# Designing a minibinder against an aerial mycelium formation protein from Actinomycetota

Target sequence: MDLETLIDIDVPEDLSSLSMVDLRTVRNQLQDVENGLSFARRMVQGRLDTVAAEVERRTDGAGVGSDDSVVERLSTALSAGTRSSNLPRPPQELEPPGWVDALLVDLDAIVGPTDLGRLSELDADRLNVVTEELASIERQVSSARREVHERIDRLQAELVERYRSGASVDDLLP

Starting binder: SNIVRALLILLAPFLRRLRRDINGDDDDDDDYAGGGDDDAVIRRNISWFLYYMRKSLERYLQQ

Here is the predicted structure of the unmutated complex.
Amino acid sequence: MDLETLIDIDVPEDLSSLSMVDLRTVRNQLQDVENGLSFARRMVQGRLDTVAAEVERRTDGAGVGSDDSVVERLSTALSAGTRSSNLPRPPQELEPPGWVDALLVDLDAIVGPTDLGRLSELDADRLNVVTEELASIERQVSSARREVHERIDRLQAELVERYRSGASVDDLLP
Amino acid sequence: SNIVRALLILLAPFLRRLRRDINGDDDDDDDYAGGGDDDAVIRRNISWFLYYMRKSLERYLQQ
């Protein structure tokens, strides 16, 4: 997985040189990358959670990750009702971009469903390697996602600033 | 034989991570653009779930 290529969308330091169309185009491109990175992050963290739960079980399962903690978090999330109106609106791109497939292959090579179903049978050395490899990927994906979020935020702030000042430059609108 | 078990093993951690406020991923909901977007969050998670399930089936059946 080559994350540097995915986030190689260049956002200039001085955004004032970009048109509104260009700003929206780059923001939309970054939003597609963000969707892929957020999906990727969810995938890695899910496997890391499963592996971490086995590590905790081996330290006598009475730790922080016991049934009470996981059950309470899950119950809280399910009990949290929606508070906002659920108005339909058109999505841009909800399906992850295809480049995430390479990540799914990499994750299976590290710890696939057979190993995930038999984690209690892995020796400690193997479990440590799996944990470190997943954590390394999680760090890379989370770092790339954070960078993309910052770039999206910069573009969005510039778009908002142009609308806020648009009362004095509405000549650009028909 | 074990396809259903493999899918459950892969999908369960994904589903446990639906809590946006615990994950620090609450910003993902805000990054969707378009305002009050619980529906968009739900649709995105459904799309991710279906994509993951389909791709896992493809890889598992090819092996």
């Amino acid at each position: 997985m080559d994350l540097e290529t995915l986030i190689d969308i260049d956002v200039p330091e001085d955004l004032s040189s970009l048109s509104m169309v260009d700003l929206r185009t780059v923001r939309n491109q970054l939003q597609d990358v963000e969707n892929g990175l957020s999906f990727a992050r969810r995938m890695v963290q899910g496997r890391l959670d499963t592996v971490a739960a086995e590590v905790e079980r081996r330290t006598d399962g009475a730790g922080v990750g016991s049934d009470d903690s996981v059950v309470e978090r899950l119950s809280t999330a399910l009990s949290a009702g929606t508070r906002s109106s659920n108005l339909p609106r058109p999505p841009q791109e909800l399906e992850p971009p295809g480049w995430v497939d390479a990540l799914l292959v990499d994750l299976d090579a590290i710890v696939g469903p057979t190993d995930l179903g038999r984690l209690s049978e892995l020796d400690a050395d193997r479990l440590n390697v799996v944990t470190e490899e997943l954590a390394s990927i999680e760090r890379q994906v989370s770092s790339a996602r954070r960078e993309v979020h910052e770039r999206i935020d910069r573009l969005q702030a510039e778009l908002v600033e142009r609308y806020r000042s648009g009362a004095s430059v509405d000549d650009l609108l028909p | 034989s074990n396809i259903v078990r493999a899918l459950l093993i892969l999908l369960a951690p994904f589903l446990r991570r639906l809590r946006r406020d615990i994950n620090g991923d609450d910003d993902d909901d805000d990054d969707y653009a378009g305002g009050g977007d619980d529906d968009a969050v739900i649709r995105r998670n459904i799309s991710w779930f279906l994509y993951y399930m389909r791709k896992s089936l493809e890889r598992y059946l090819q092996q």

Every structure and binding outcome here is a computed prediction, not a measurement.

## The two binder helices and the loop between them

Q: The first mutant is D25W+S47N+W48L. In the binder's second helix, W48 hydrogen-bonds to target N35 and lies against S38, F39, R42 and P96, while binder S47 touches target L94. D25, in the binder's loop, has no steady partner. How does the mutant compare with the starting design, our incumbent?

A: It is a far poorer predicted binder and is dropped. It cannot be placed on the target with confidence. Leucine lacks tryptophan's broad ring and hydrogen-bond donor, a plausible cause, though the other swaps may contribute.

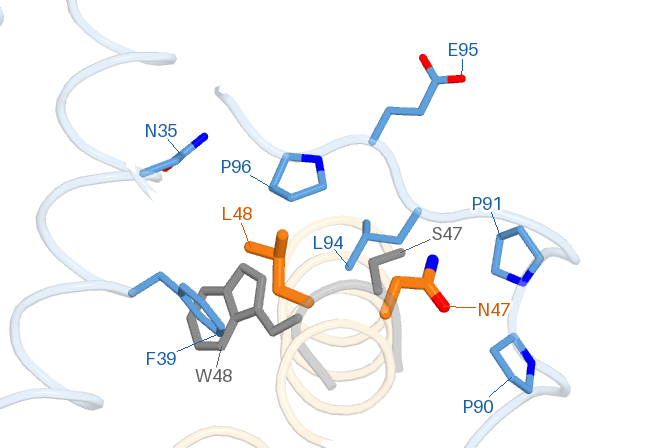
W48L+S47N near target N35, F39, L94 and P96, with old side chains gray, new ones orange and target residues blue. Here and below, any dashes link polar atoms that lie close in one sampled model; the text follows the consensus of the predictions, so the two can differ.

Q: L10, in the binder's first helix, rests against target P113. What happens when L10D puts a charge there?

A: The mutant ranks about level with the incumbent, which stays. The aspartate forms a salt bridge with target R47 and touches P113 and L116, while binder R43 leaves target L94. The new ion pair may just repay the cost of taking a charge out of water.

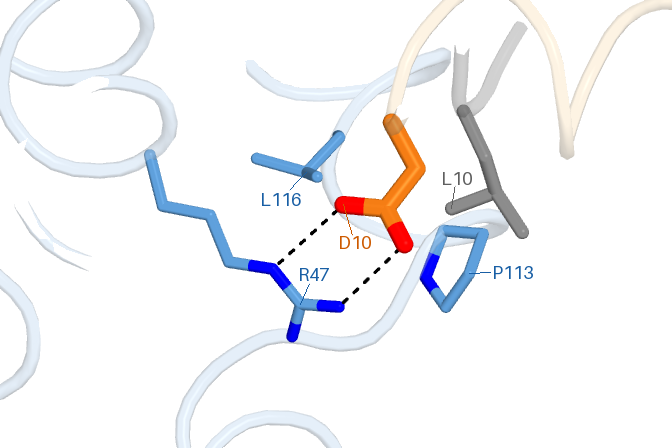
L10D beside target R47, P113 and L116, with the old binder overlaid on the new pose.

Q: Binder Y52 touches target F39, M43 and L104 and hydrogen-bonds to R47. What does W48F+Y52M do, changing both this tyrosine and the tryptophan beside target N35 and F39?

A: It scores far below the incumbent, with no reliable bound arrangement. Both replacements are hydrophobic, but they are smaller and cannot reproduce the original hydrogen bonds. Hydrophobicity alone seems insufficient at one or both positions.

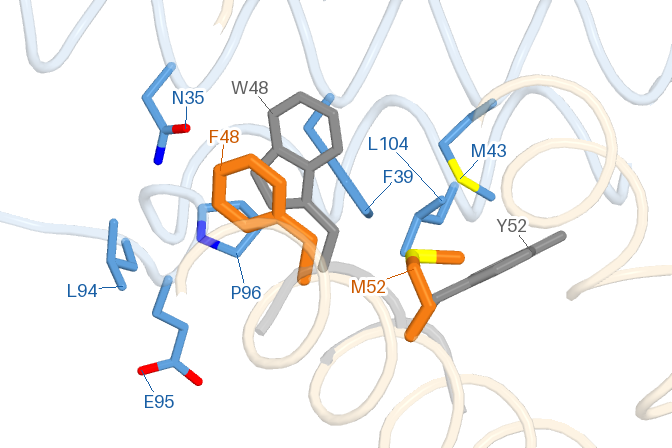
W48F+Y52M overlaid on the earlier pose, near target N35, F39, M43 and L104.

Q: Binder A6 touches target P113, binder D31 grazes target H149, and binder W48 covers the patch around target F39. Where does A6W+D31R+W48D rank?

A: Lower than the incumbent. In a shifted pose, W6 still meets target P113, R31 pairs with target D153, and D48 touches target F39 and forms a salt bridge with R42. Losing the large ring at 48 probably hurts. The new ion pairs may soften the loss compared with the earlier W48 mutants, but the swaps cannot be judged separately.

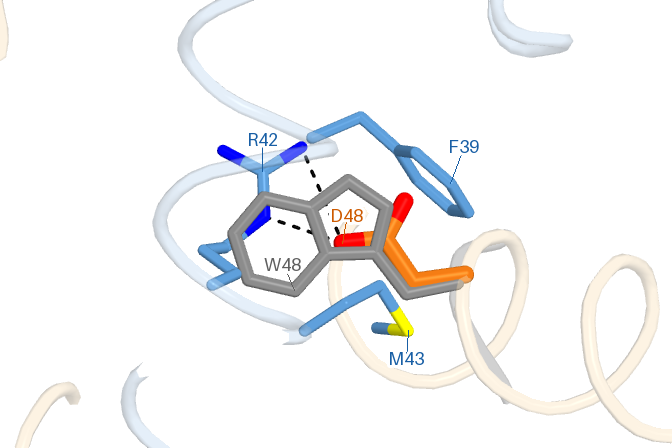
W48D with target F39, R42 and M43, the old binder overlaid on the new pose.

Q: L10M+I22P+D38N changes the leucine against target P113 and two binder helix residues with no lasting target contact. What follows?

A: The ranking is essentially unchanged, and the incumbent stays. M10 reaches target L116 as well as P113, but the pose moves and binder Y51 and K55 lose their polar links to target D101. Gains and losses may cancel.

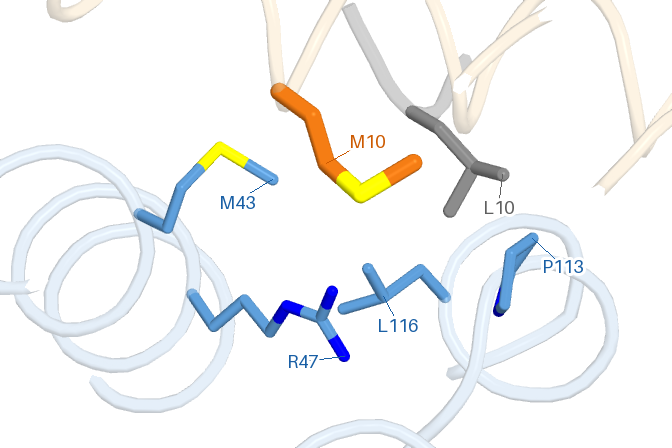
L10M among target M43, R47, P113 and L116, the old binder overlaid on the new pose.

Q: Binder D30 sits in the loop without a regular partner. How does D30S fare?

A: It scores about the same and is not kept. Serine finds no partner either, so this side chain probably matters little, even though nearby binder D29 and Y32 pick up target R145 and I152, respectively.

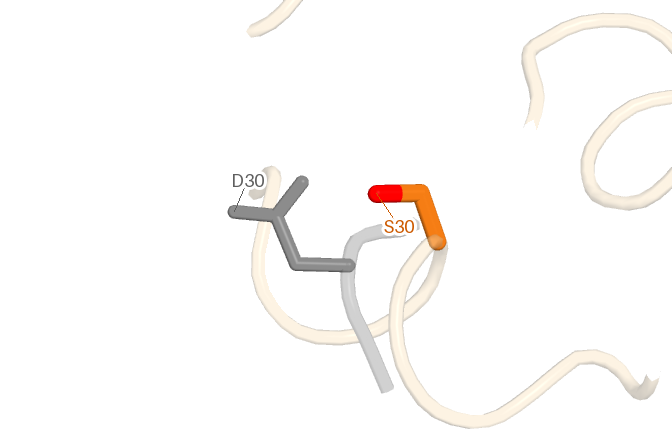
D30S, with the old binder overlaid on the new pose and no target residue near enough to draw.

## Around target F39 and R42, and along the second helix

Q: F14, in the binder's first helix, nestles against target F39, R42 and M43. What is the effect of F14K?

A: The mutant ranks far lower, and its position on the target is uncertain. This single swap shows that the position matters. Lysine likely fits badly because it removes a ring from a hydrophobic patch and brings positive charge toward target R42.

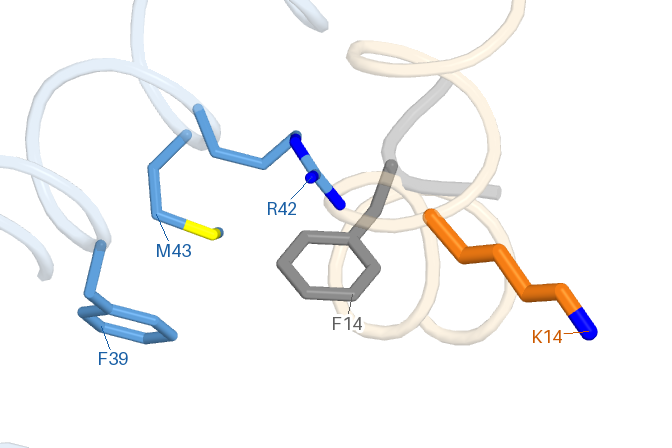
F14K overlaid on the earlier pose, beside target F39, R42 and M43.

Q: F14N+R59Q puts a neutral amide at that same patch. It also replaces binder R59, which pairs with target D108, touches L104 and sits near the like charge of R47. How does it score?

A: Far below the incumbent, again without a dependable pose. R59Q may contribute, but the result fits the idea that position 14 needs a hydrophobic side chain, and that avoiding positive charge is not enough.

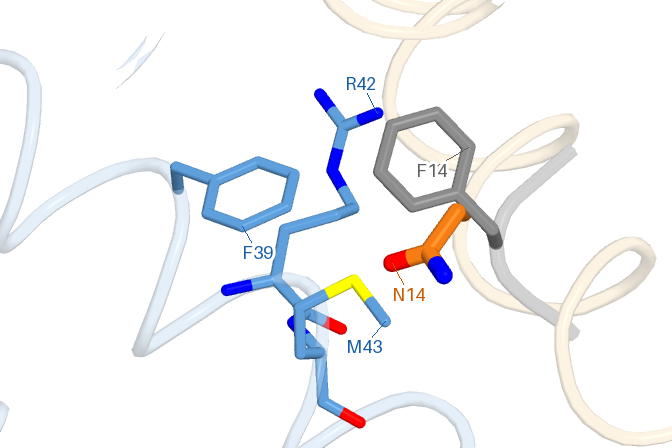
F14N overlaid on the earlier pose, with target F39, R42 and M43.

Q: Binder D39, early in the second helix, makes no stable target contact. What does D39F bring?

A: A rough tie, so the incumbent remains. The pose shifts, but the new ring stays unpartnered. A hydrophobic group presumably offers little unless it faces the target.

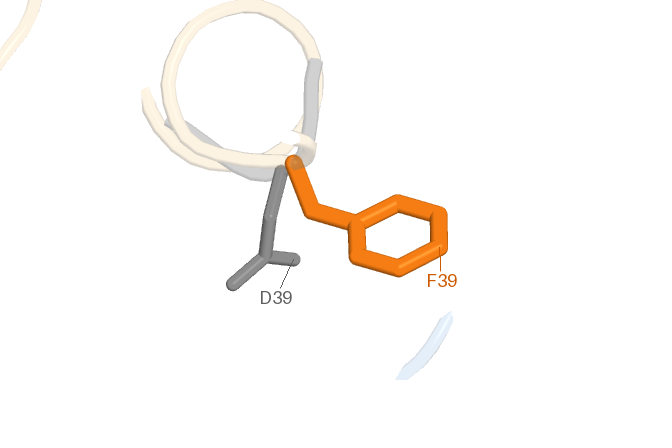
D39F, with the old binder overlaid on the new pose and no target residue within drawing range.

Q: Farther along that helix, binder R44 forms a salt bridge with target E34 and a hydrogen bond with N35. What about R44F?

A: This is a far poorer predicted binder, with no trustworthy placement. Phenylalanine can make neither polar interaction, which likely explains the drop.

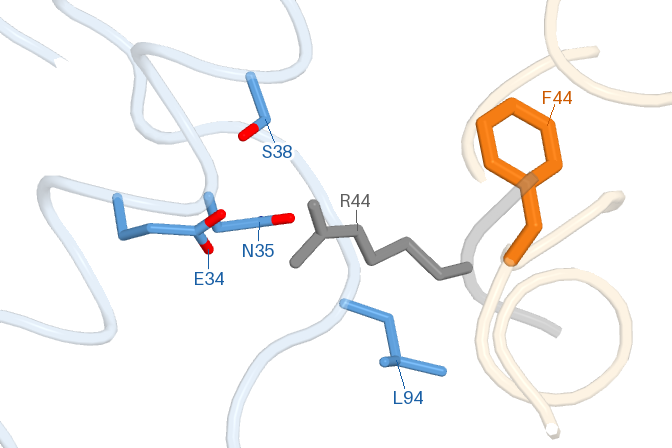
R44F overlaid on the earlier pose, near target E34, N35, S38 and L94.

Q: Binder P13 lies against target G46, binder F14 against target F39, R42 and M43, and binder D39 is unpartnered. How does P13G+F14Y+D39F compare?

A: It ranks lower. In the shifted pose, G13 only brushes the target, Y14 keeps target R42 and M43 but not F39, and binder position 39 stays free. Binder W48 also loses its hydrogen bond to target N35. Since D39F alone is neutral, suspicion falls on the flexible glycine, the added hydroxyl, or both.

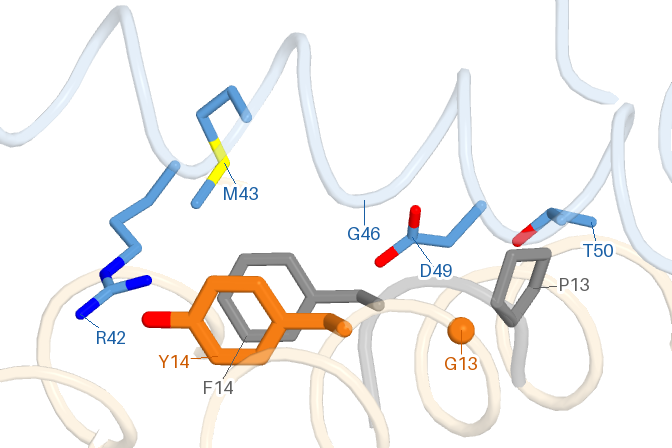
P13G+F14Y with target R42, M43, G46, D49 and T50, the old binder overlaid on the new pose.

## The first helix and the loop

Q: Binder A6 and L10 both touch target P113, and binder D31 skims target H149. What comes of A6G+L10D+D31W?

A: It is a better predicted binder and becomes the incumbent. The pose shifts, and G6 makes only glancing contacts. D10 touches target M43 and forms a salt bridge with R47. W31 lies against target E34, H149 and I152 and hydrogen-bonds to D153. Binder N2 and R5 reach target G117, though binder P13 and R17 let go of target G46 and Q45.

Glycine may let the helix settle closer while tryptophan gives the loop a foothold. L10D alone is neutral, so the gain probably needs at least one of the other swaps.

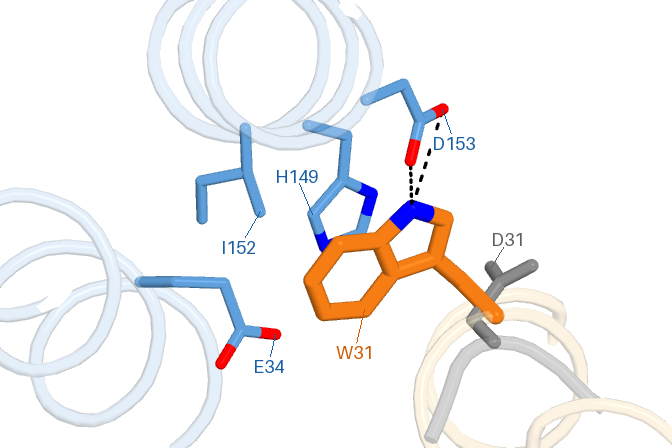
D31W with target E34, H149, I152 and D153, the old binder overlaid on the new pose.

Q: In this incumbent, loop residue D27 forms salt bridges with target R41 and R145. How does D27F do?

A: It scores below the incumbent. The phenylalanine finds no steady contact, and binder D29 loses its bridge to target R42. Two arginines probably favor an acidic partner over a neutral ring.

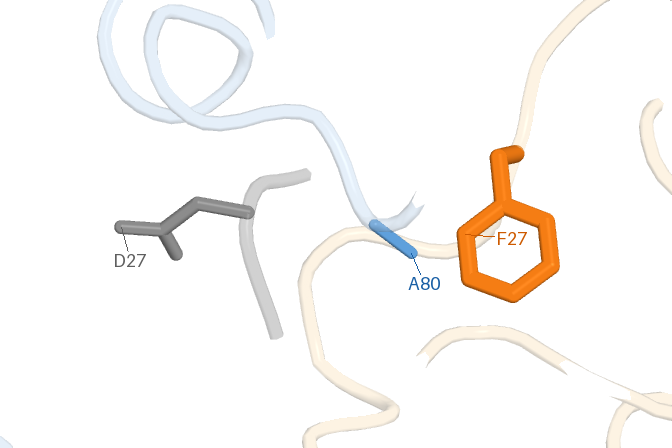
D27F with target A80, the old binder overlaid on the new pose.

Q: Binder L15 touches target L74, A77 and L78, and binder R19 touches target T76, A77 and A80. Binder R59 now meets target L104 and hydrogen-bonds to the backbone of D101. Where does L15I+R19A+R59N land?

A: It is a poorer predicted binder. I15 retains only target L74, A19 scarcely reaches target R73, and N59 has no steady partner. Reduced reach is a likely cause, though no one swap can be blamed.

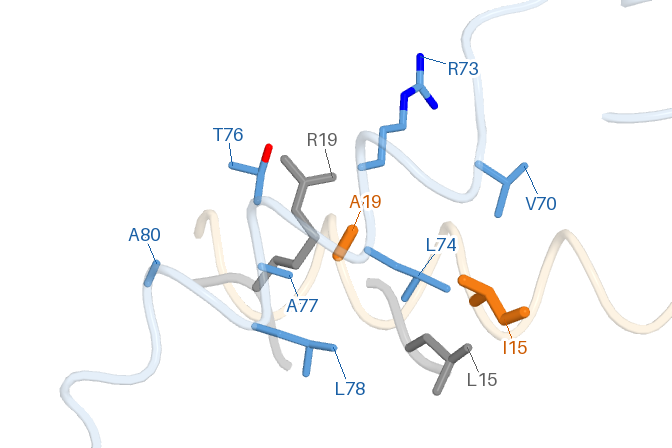
L15I+R19A near target R73, L74, T76, A77, L78 and A80.

## The helix faces and their edges

Q: N45, in the binder's second helix, hydrogen-bonds to target R42. What does the similarly shaped aspartate of N45D do?

A: The mutant ranks higher and takes over as incumbent. In a shifted pose, D45 touches target F39 and binder W48 settles against target N35 and G36, while binder W31 leaves target E34 and H149. Negative charge near target R42 may help, although no salt bridge from D45 appears at this stage.

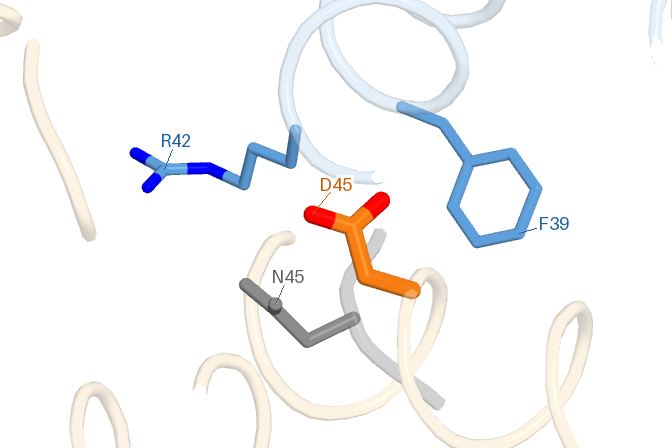
N45D beside target F39 and R42, the old binder overlaid on the new pose.

Q: Binder I3 only grazes target P113 and T114, and binder P13 now has no consistent contact. How does I3F+P13A fare?

A: It scores above the incumbent, and both swaps carry forward. The pose adjusts, with F3 resting on target P113, A13 on target G46, and binder R17 back against target Q45. Aromatic rings often stack well on proline, and alanine supports a helix better than proline or glycine while staying small. Either swap could account for the gain.

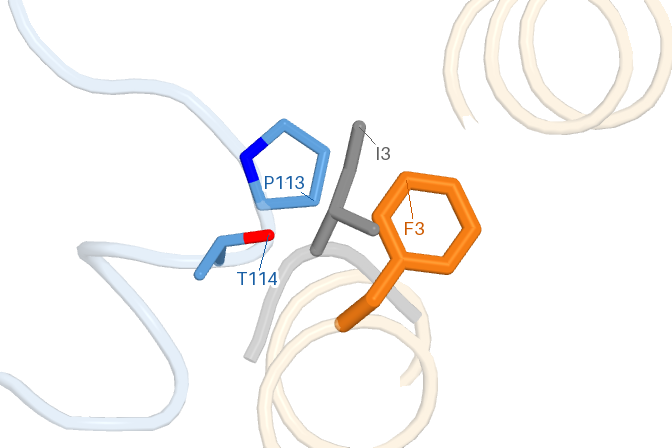
I3F next to target P113 and T114.

Q: D30S+G36A+A40E alters two binder loop residues and one in the second helix, none in steady contact with the target. What is the result?

A: It ranks about even and is not adopted. S30 brushes target R145, the other two remain unpartnered, and binder L8 loses target L74. These positions seem too peripheral to matter much.

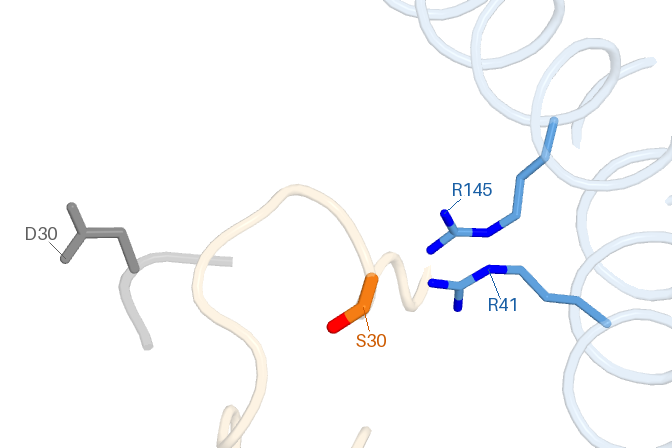
D30S near target R41 and R145, the old binder overlaid on the new pose.

## The whole interface

The best design carries I3F+A6G+L10D+P13A+D31W+N45D. It is a far better predicted binder than the start, with a confidently modelled interface.

Final sequence: SNFVRGLLIDLAAFLRRLRRDINGDDDDDDWYAGGGDDDAVIRRDISWFLYYMRKSLERYLQQ

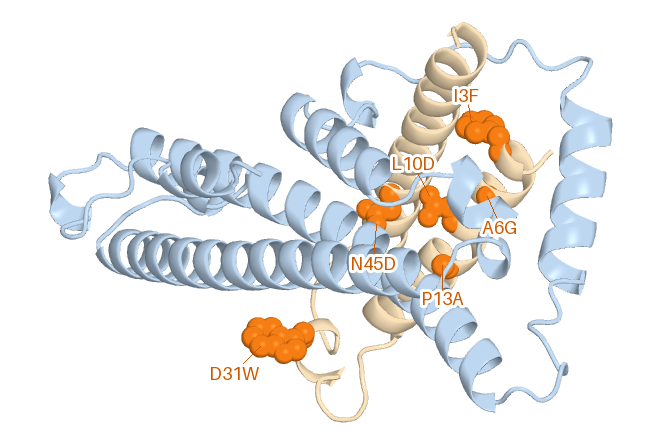
The final complex, with the target pale blue, the binder pale orange and side chains that differ from the start as orange spheres.

The predictions favor an aromatic core around target F39 and M43. Binder F14 touches both, binder W48 stretches from target N35 to P97, and binder Y52 lies on target M43 and L104 while hydrogen-bonding to R47 and D108. Of these three, only F14 is tested alone.

Around that core, they favor complementary charges. In the final model, binder D10 pairs with target R47, binder D21 and D45 with target R42, binder R17 with target D49, and binder R59 with target D108. The first helix appears to suit a ring at 3 against target P113, a small residue at 6, and alanine at 13 against target G46, although these swaps arrive in combinations. Binder W31 has no steady final contact, so its lasting value is unclear.

The predictions disfavor polar residues at binder position 14 and phenylalanine in place of binder R44 or D27. Mutants that shrink binder W48 or Y52, or that trim the reach of positions 15, 19 and 59 together, also rank lower. Little is expected from changing side chains that make no real contact, such as binder positions 30 and 39.